Sequence changes in a minibinder against a Rhodococcus DUF222 protein

The target was a DUF222 domain-containing protein from an unclassified Rhodococcus.

Target sequence: MSGTAGELADALVEQHASIARAQFVEIDAVTTLYFERCDEDEKAGGNAAVQGEFANIEVAFVLSVTEYAATRMIALGCDLRLRLRRVSAAFASGKIDVGQATALSEVLANVSEGALDLIEKLLVEGAAGCSSWV

Starting binder sequence: NRRRRRIRRAIRELAREFARLRKQAPDSADARALRRRFERVQSSDESEDTVFDLKITVIALEGLIRLQRRRRR

Here is the predicted structure of the unmutated complex.
């Protein structure tokens, strides 16, 4: 049932947030798979430099995406889990979607560890506003 | 169309703001890396994604300037 224009807009915002949360769960699962393959390679005596090197091919097959897309998913997932805790929380809660999380990760790759804490905070605050631009 | 003109205007405004902030920014590897990214993204395409990317790059440069100011005594 269609409501007022404001109620329809609220529903669209909520549905997009729901999609964003599902995207996070997918990225988090891809990340877990990657680390699992790294752990298996390490236990088999594999070279640390090549641990998990085939994970992108596996992700590409399972999700029917390109190997390039799979590599980018793994890269984002690792960055969220290991470095970008604020971006990860915003993505997990659906405040930003996977495209925004990717852009934030890429911009923050240009920021050294000493500046990271403040700049990540400012970016997440700014990006959450971008989804609904006011 | 009208949407494309609005995007182009937004990109130009972001470029002016970035240039203004560059004058205040530290001469650091972080600031140089953000400048290189801004220039690359600015010339990529005219889309809402590009506008978003440039906006967050501007905010990142503002962050570096705030850190520089906090570190002065």
């Amino acid at each position: 049932m269609s409501g007022t224009a404001g109620e329809l807009a609220d529903a669209l915002v909520e549905q997009h947030a729901s999609i964003a949360r599902a995207q996070f769960v997918e990225i988090d699962a891809v990340t877990t798979l990657y680390f699992e393959r790294c752990d298996e390679d390490e236990k088999a005596g594999g070279n640390a430099a090549v641990q998990g090197e085939f994970a992108n091919i596996e992700v590409a097959f399972v999700l029917s995406v390109t190997e390039y897309a799979a590599t980018r998913m793994i890269a984002l997932g690792c960055d969220l889990r290991l470095r970008l805790r604020r971006v990860s929380a915003a993505f997990a809660s659906g405040k930003i979607d996977v495209g925004q999380a990717t852009a934030l990760s890429e911009v923050l790759a240009n920021v050294s560890e000493g500046a990271l804490d403040l700049i990540e905070k400012l970016l997440v605050e700014g990006a959450a506003g971008c989804s609904s631009w006011v | 169309n009208r949407r494309r003109r609005r995007i182009r205007r937004a990109i130009r405004e972001l470029a002016r703001e970035f240039a203004r902030l560059r004058k205040q920014a530290p001469d650091s590897a972080d600031a140089r890396a953000l400048r290189r990214r801004f220039e690359r993204v600015q010339s990529s395409d005219e889309s809402e994604d590009t506008v978003f990317d440039l906006k967050i790059t501007v905010i990142a440069l503002e962050g570096l300037i705030r850190l520089q100011r906090r570190r002065r005594r």

All structures and binding effects described here were computed, and would need confirming by experiment.

1. The first design changed R to L at position 22 and R to E at position 66. R22, in the binder's first helix, had no consistent target contact, while R66, in the third, lay against target L122. The pair improved predicted affinity and gave the new parent sequence. L22 stayed out of the interface, and E66 rested on target L118. That small shift did not clearly explain the gain, and neither change was tested alone.

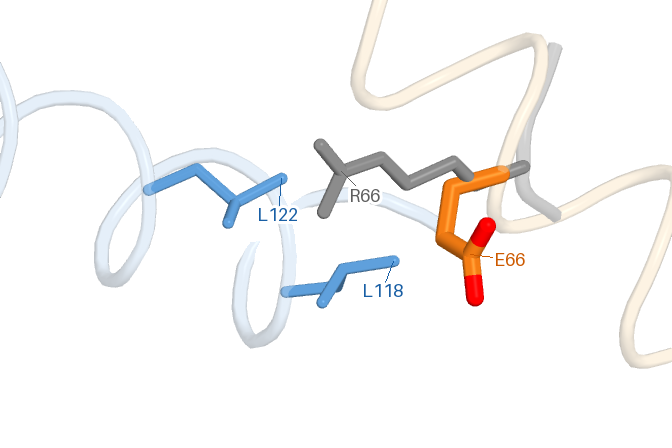
R to E at position 66 near target L118 and L122, with the old side chain gray, the new one orange and target residues blue. These views use one predicted model apiece and draw its polar contacts as dashes; only those that persist from model to model count as bonds in the text.

2. Three changes were made in the third helix: E to S at position 48, K to Y at 55 and G to R at 63. E48 had grazed target V134, K55 target C130, and G63 target L118, I119 and L122. With these changes, predicted affinity fell sharply, and the binder could not be placed reliably. A long, charged arginine may not have fitted where glycine had faced hydrophobic side chains.

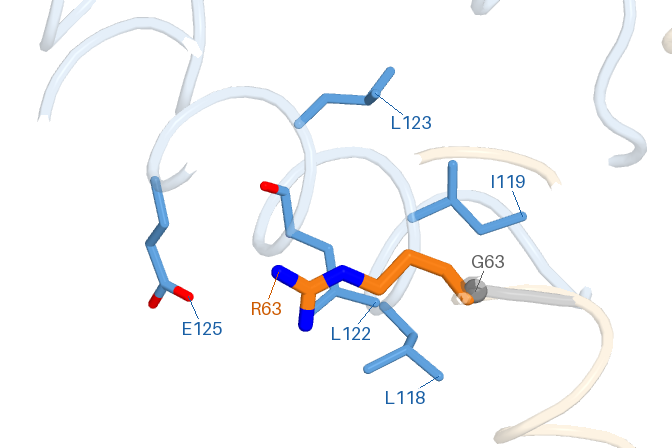
G to R at position 63, laid onto the parent's pose, with target L118, I119, L122 and L123.

3. This design changed I to Q at position 59 and R to M at 70. I59 had sat against target L122 and L123, and R70 against target L118. The modelled interface was much less stable. Q59 kept only L123, M70 hardly reached L118, and binder F52 and E66 lost target A127 and L118, respectively. A polar amide was probably a poor partner for two leucines, although its effect was not isolated.

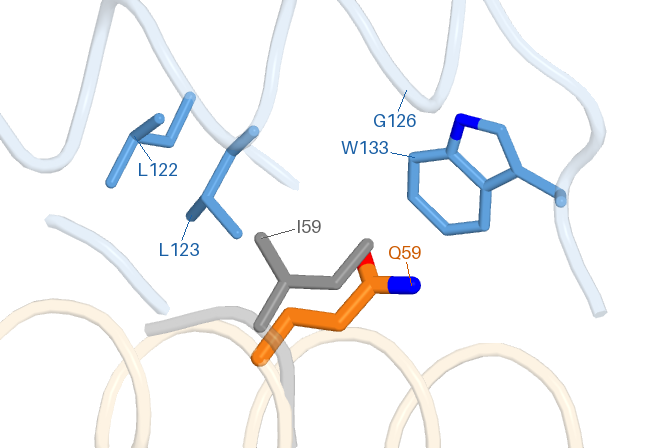
I to Q at position 59, with target L122, L123, G126 and W133.

4. Next came D to T at position 30 and A to M at 33, in the second helix, with L to I at 64. D30 had touched target V111 and hydrogen-bonded to the backbone and side chain of target S112; A33 had met target N110, and L64 target I119. The changes weakened predicted affinity. T30 bonded to the N110 backbone instead, while M33 and I64 made only glancing contacts. Losing the aspartate's bonds to S112 was a likely cost.

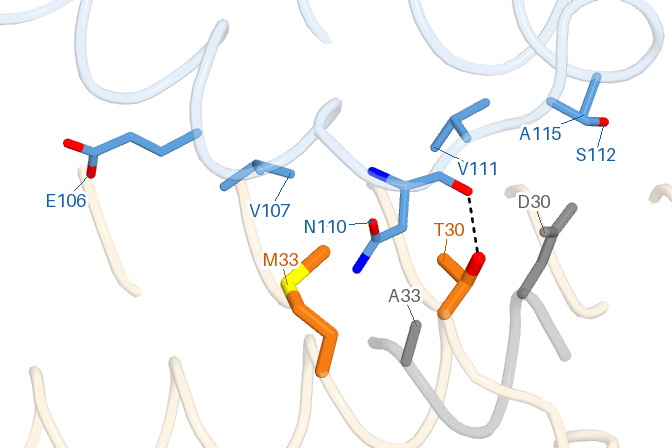
D to T at position 30 and A to M at 33, with target E106, V107, N110, V111 and S112.

5. Two aromatics entered the third helix, through I to W at position 56 and R to F at 70. I56 had nestled among target A103, L104 and V107, and R70 had leaned on target L118. The binder's expected affinity dropped steeply, and no dependable binding mode emerged. Tryptophan may have been too bulky for the space that isoleucine filled.

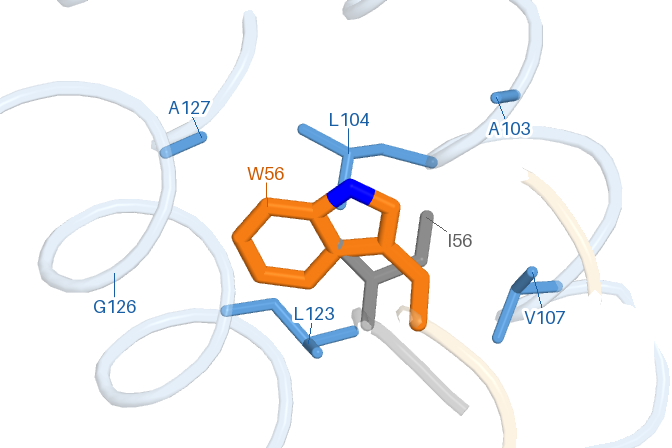
I to W at position 56, with target A103, L104, V107 and L123.

6. The changes here were F to A at position 52, L to Q at 64 and R to K at 71. F52 had covered target Q100, A103 and A127, L64 had contacted target I119, and R71 had brushed target G114. The interface was predicted to be far less stable, with no trustworthy placement of the binder. Removing a ring and making a leucine polar probably gave up too much hydrophobic surface.

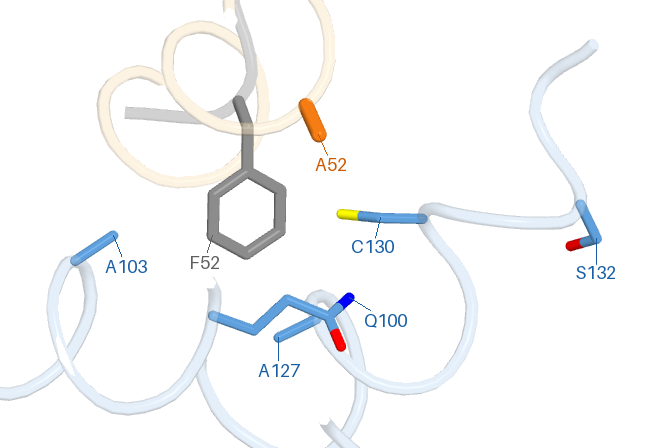
F to A at position 52, with target Q100, A103, A127 and C130.

7. This design combined D to P at position 30, I to L at 56 and R to Q at 70. On the target, D30 had engaged V111 and S112, I56 the patch of A103, L104 and V107, and R70 the side chain of L118. The combination greatly weakened computed affinity. L56 kept its patch and added target L123, but P30 only skimmed target N110 and Q70 had no lasting contact. The damage plausibly lay at those outer positions, particularly as proline cannot reproduce aspartate's hydrogen bonds.

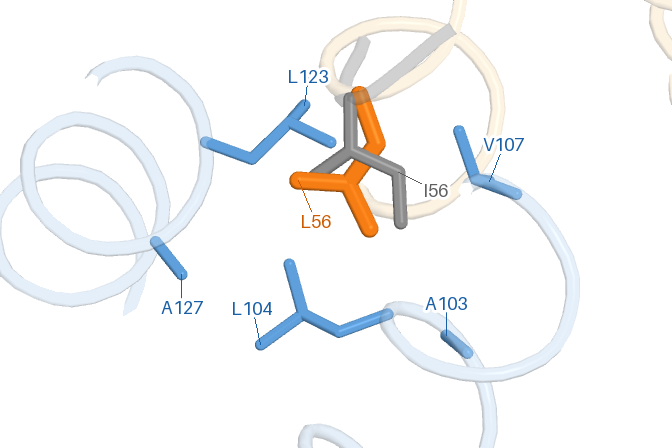
I to L at position 56, with target A103, L104, V107 and L123.

8. A to D at position 33 was paired with F to W at 52. A33 had rested on target N110, and F52 on target Q100, A103 and A127. Through these changes, predicted affinity fell a long way, and the binder's position became uncertain. The larger ring may have fitted poorly, or the new carboxylate may have been costly to bury.

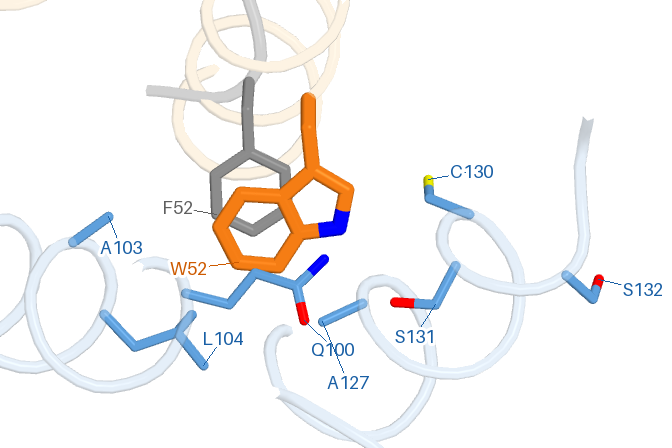
F to W at position 52, with target Q100, A103, L104 and A127.

9. The next changes were L to Y at position 34, in the second helix, and A to G at 60, in the third. L34 had contacted target N110, and A60 target L123. The resulting interface was much less stable in the prediction. Y34 reached target V107 and V111, but G60 made only faint contacts and binder D30 fitted less closely against target S112. Glycine removed a methyl group and tends to destabilize helices, which could have outweighed anything the ring added.

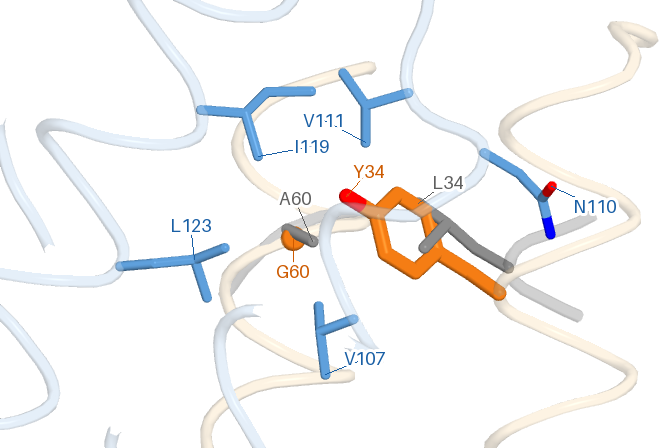
L to Y at position 34 and A to G at 60, with target V107, N110, V111 and L123.

10. This design changed A to E at position 33, A to V at 60 and R to V at 71. The alanines had touched target N110 and L123, respectively, and R71 had just reached target G114. The set severely weakened expected affinity and left no credible bound arrangement. Enlarging two small interface residues may have crowded the contact, though the individual effects could not be separated.

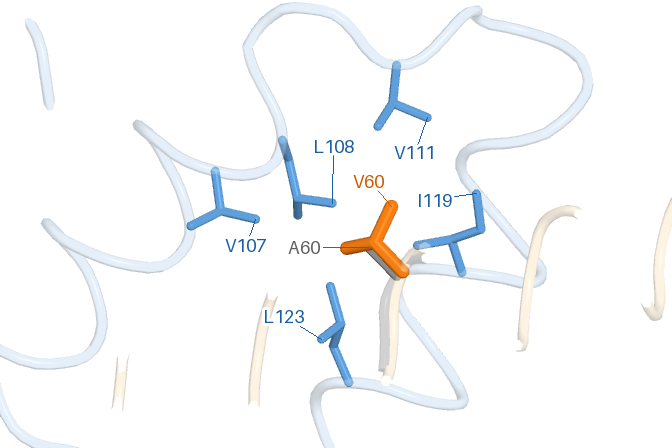
A to V at position 60, with target V107, L108, I119 and L123.

11. A to F at position 33 came with I to N at 59. A33 had adjoined target N110, and I59 had spanned target L122 and L123. So modified, the binder lost much of its predicted affinity and had no well-defined place on the target. As in design 3, an amide probably suited the leucines badly, and the bulk of F33 may have added to the problem.

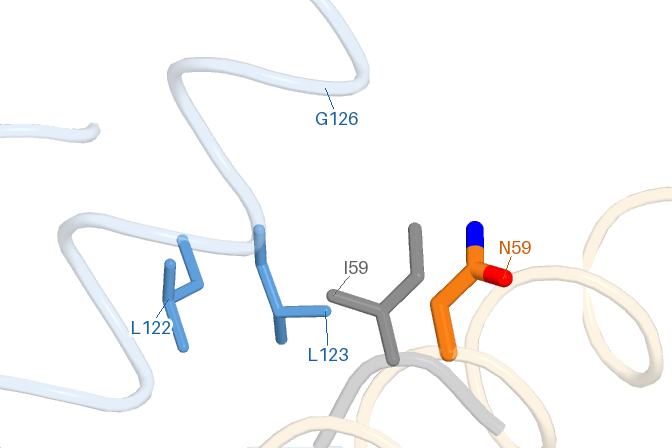
I to N at position 59, with target L122, L123 and G126.

12. The third helix received I to Y at position 59, A to V at 60 and L to I at 67. I59 had met target L122 and L123, A60 target L123, and L67 target A115 and L118. The computed interface was far less stable. Yet Y59 reached target C130 and W133 and hydrogen-bonded to target S132, V60 added target V107 and L108, and I67 added target I119. Position 59 lost L122, and binder F52 and E66 also lost contacts, suggesting that the added bulk disturbed the helix's fit.

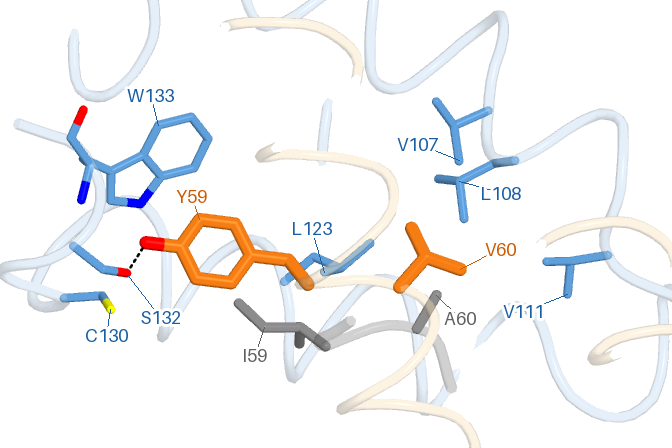
I to Y at position 59 and A to V at 60, with target V107, L108, L123, C130, S132 and W133.

13. This design changed A to S at position 33 and R to M at 70, where the old residues had touched target N110 and L118, respectively. The pair left predicted affinity about as it was, and the parent sequence was retained. S33 stayed against N110 and hydrogen-bonded to it, while M70 only grazed L118. Both changes may have been mild, or they may have offset each other. The result pointed toward Q59 as the main liability in design 3.

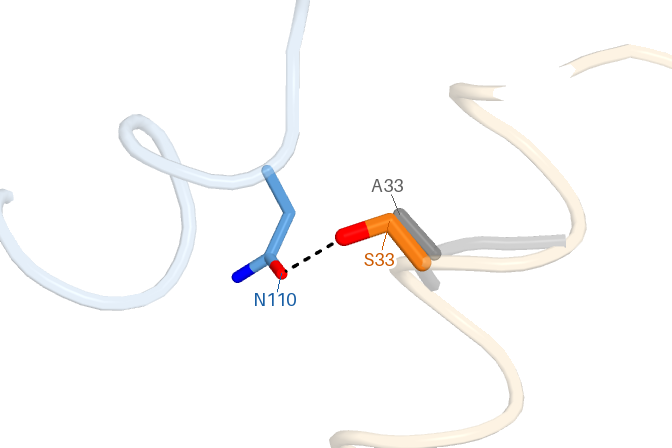
A to S at position 33, with target N110.

14. E to P at position 46, in a loop, accompanied D to R at 53, in the third helix. E46 had no regular target partner, and D53 had sat near the likewise negative target E106. With these changes, predicted affinity rose, and this became the parent sequence. P46 stayed clear of the target. R53 formed a salt bridge with E106 and lay along target A103 and V107, though it approached the positive target R72. Binder R37 traded its own E106 salt bridge for a bond to that residue's backbone. Turning repulsion into attraction was the likeliest benefit, but proline may also have stiffened the loop.

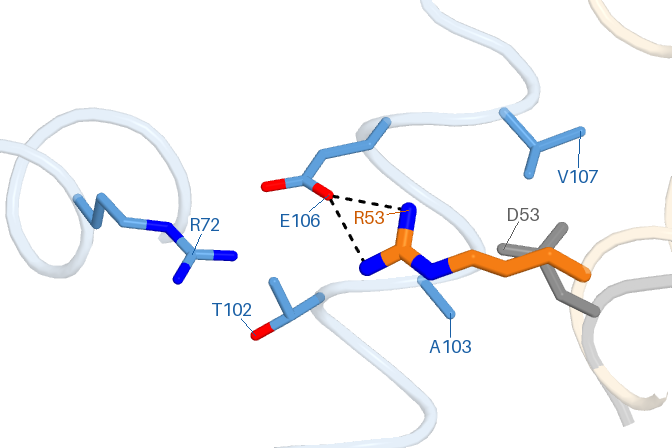
D to R at position 53, with target R72, A103, E106 and V107.

15. The changes were F to Y at position 52, K to R at 55 and I to M at 56. All three old residues had touched target W133, with K55 bonding to its backbone. F52 had also met target Q100 and A103, and I56 target A103, L104, V107 and L123. The modelled interface was less stable. Y52 kept Q100 and A103, R55 disengaged, and M56 settled against target L104, L123 and A127. None of them retained W133, which may have contributed.

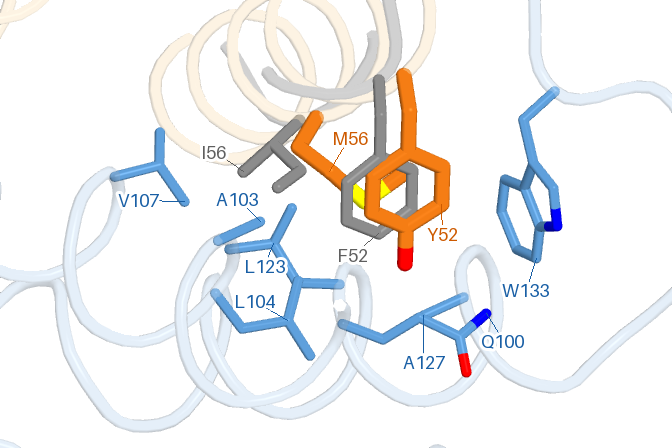
I to M at position 56 and F to Y at 52, with target Q100, A103, L104, L123, A127 and W133.

16. This design joined L to F at position 34 and R to I at 37 with I to M at 56. L34 had contacted target V111, R37 target V107 and the E106 backbone, and I56 target A103, L104, V107, L123 and W133. Together they improved predicted affinity, and all were carried into the parent sequence. F34 bridged target V111 and I119, I37 lay on V107, and M56 stretched across target L104, L123, G126 and A127. Binder F52 exchanged W133 for L104 and A127. Since M56 also appeared in design 15, the gain plausibly depended on the second helix's more hydrophobic face, or on keeping F52 and K55.

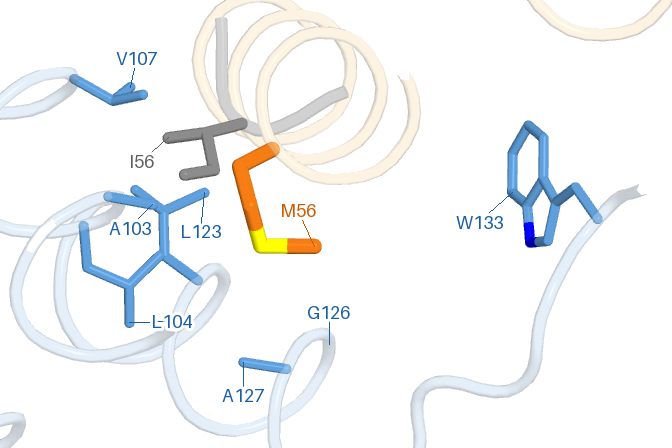
I to M at position 56, with target L104, V107, L123, G126 and A127.

17. A to F at position 60 was combined with R to F at 70. A60 had lightly contacted target V107, I119 and L123, and R70 had rested on target L118. The modified binder's expected affinity fell heavily, and no reliable complex was obtained. The gap around A60 was probably too tight for a ring, although F70, also present in design 5, could have shared the blame.

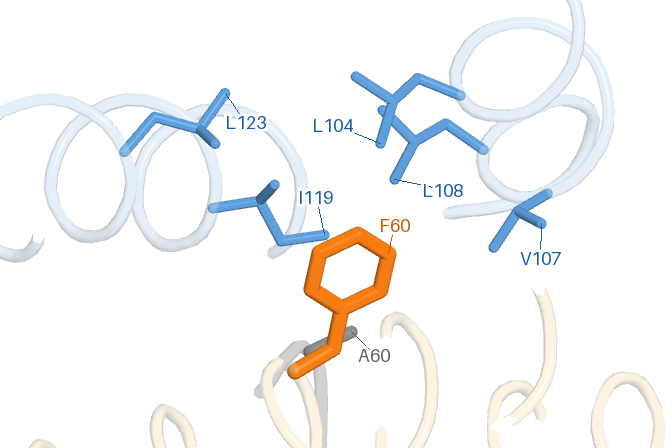
A to F at position 60, with target L104, V107, L108, I119 and L123.

18. This design changed K to T at position 55, M to Y at 56 and E to D at 66. M56 had covered target L104, L123, G126 and A127, while K55 had brushed target C130 and E66 target L118. The interface was predicted to be much less stable. T55 met target W133, and D66 remained marginal. Y56 gained target A103 but gave up L123 and G126, and binder F52 lost target Q100, A103 and L104. The tyrosine appeared to displace the phenylalanine one helical turn away.

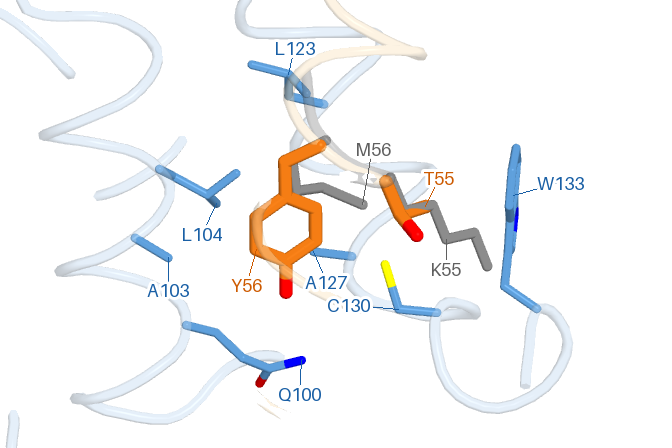
M to Y at position 56 and K to T at 55, with target Q100, A103, L104, A127 and W133.

The best overall was design 16, which accumulated L22, F34, I37, P46, R53, M56 and E66. It was predicted to bind far better than the starting sequence, with a confidently modelled interface.

Final binder sequence: NRRRRRIRRAIRELAREFARLLKQAPDSADARAFRRIFERVQSSDPSEDTVFRLKMTVIALEGLIELQRRRRR

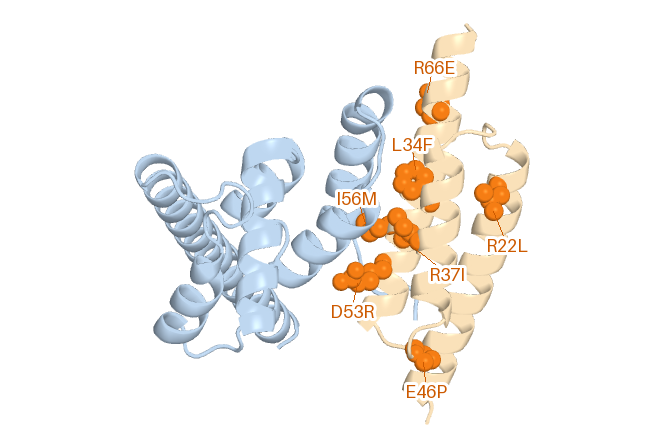
The final complex, with the target pale blue, the binder pale orange and side chains that differ from the start as orange spheres.

The predictions favored a binder that covered the target's hydrophobic helical surface with closely fitted side chains. On the binder's third helix, that meant phenylalanine at 52 against target Q100, A103, L104, A127 and C130; a nonaromatic hydrophobic residue at 56 near target L104 and L123; isoleucine at 59 on target L122 and L123; and leucine at 67 on target A115 and L118. On the second helix, hydrophobic F34 and I37 covered target V107, V111 and I119.

At the edges, the predictions favored aspartate at binder position 30 to hydrogen-bond with target S112, and arginine at 53 opposite target E106. Binder R70 lay against target L118 and R71 bonded to the target G114 backbone, although methionine at 70 was tolerated in one design.

Because changes always came in groups, the warnings are inferences. The predictions disfavored polar amides at binder position 59, aromatics at 56, replacement of F52 or D30, and a negative charge facing target E106. They also favored keeping the small positions small, with alanine or serine at 33, alanine at 60 and glycine at 63.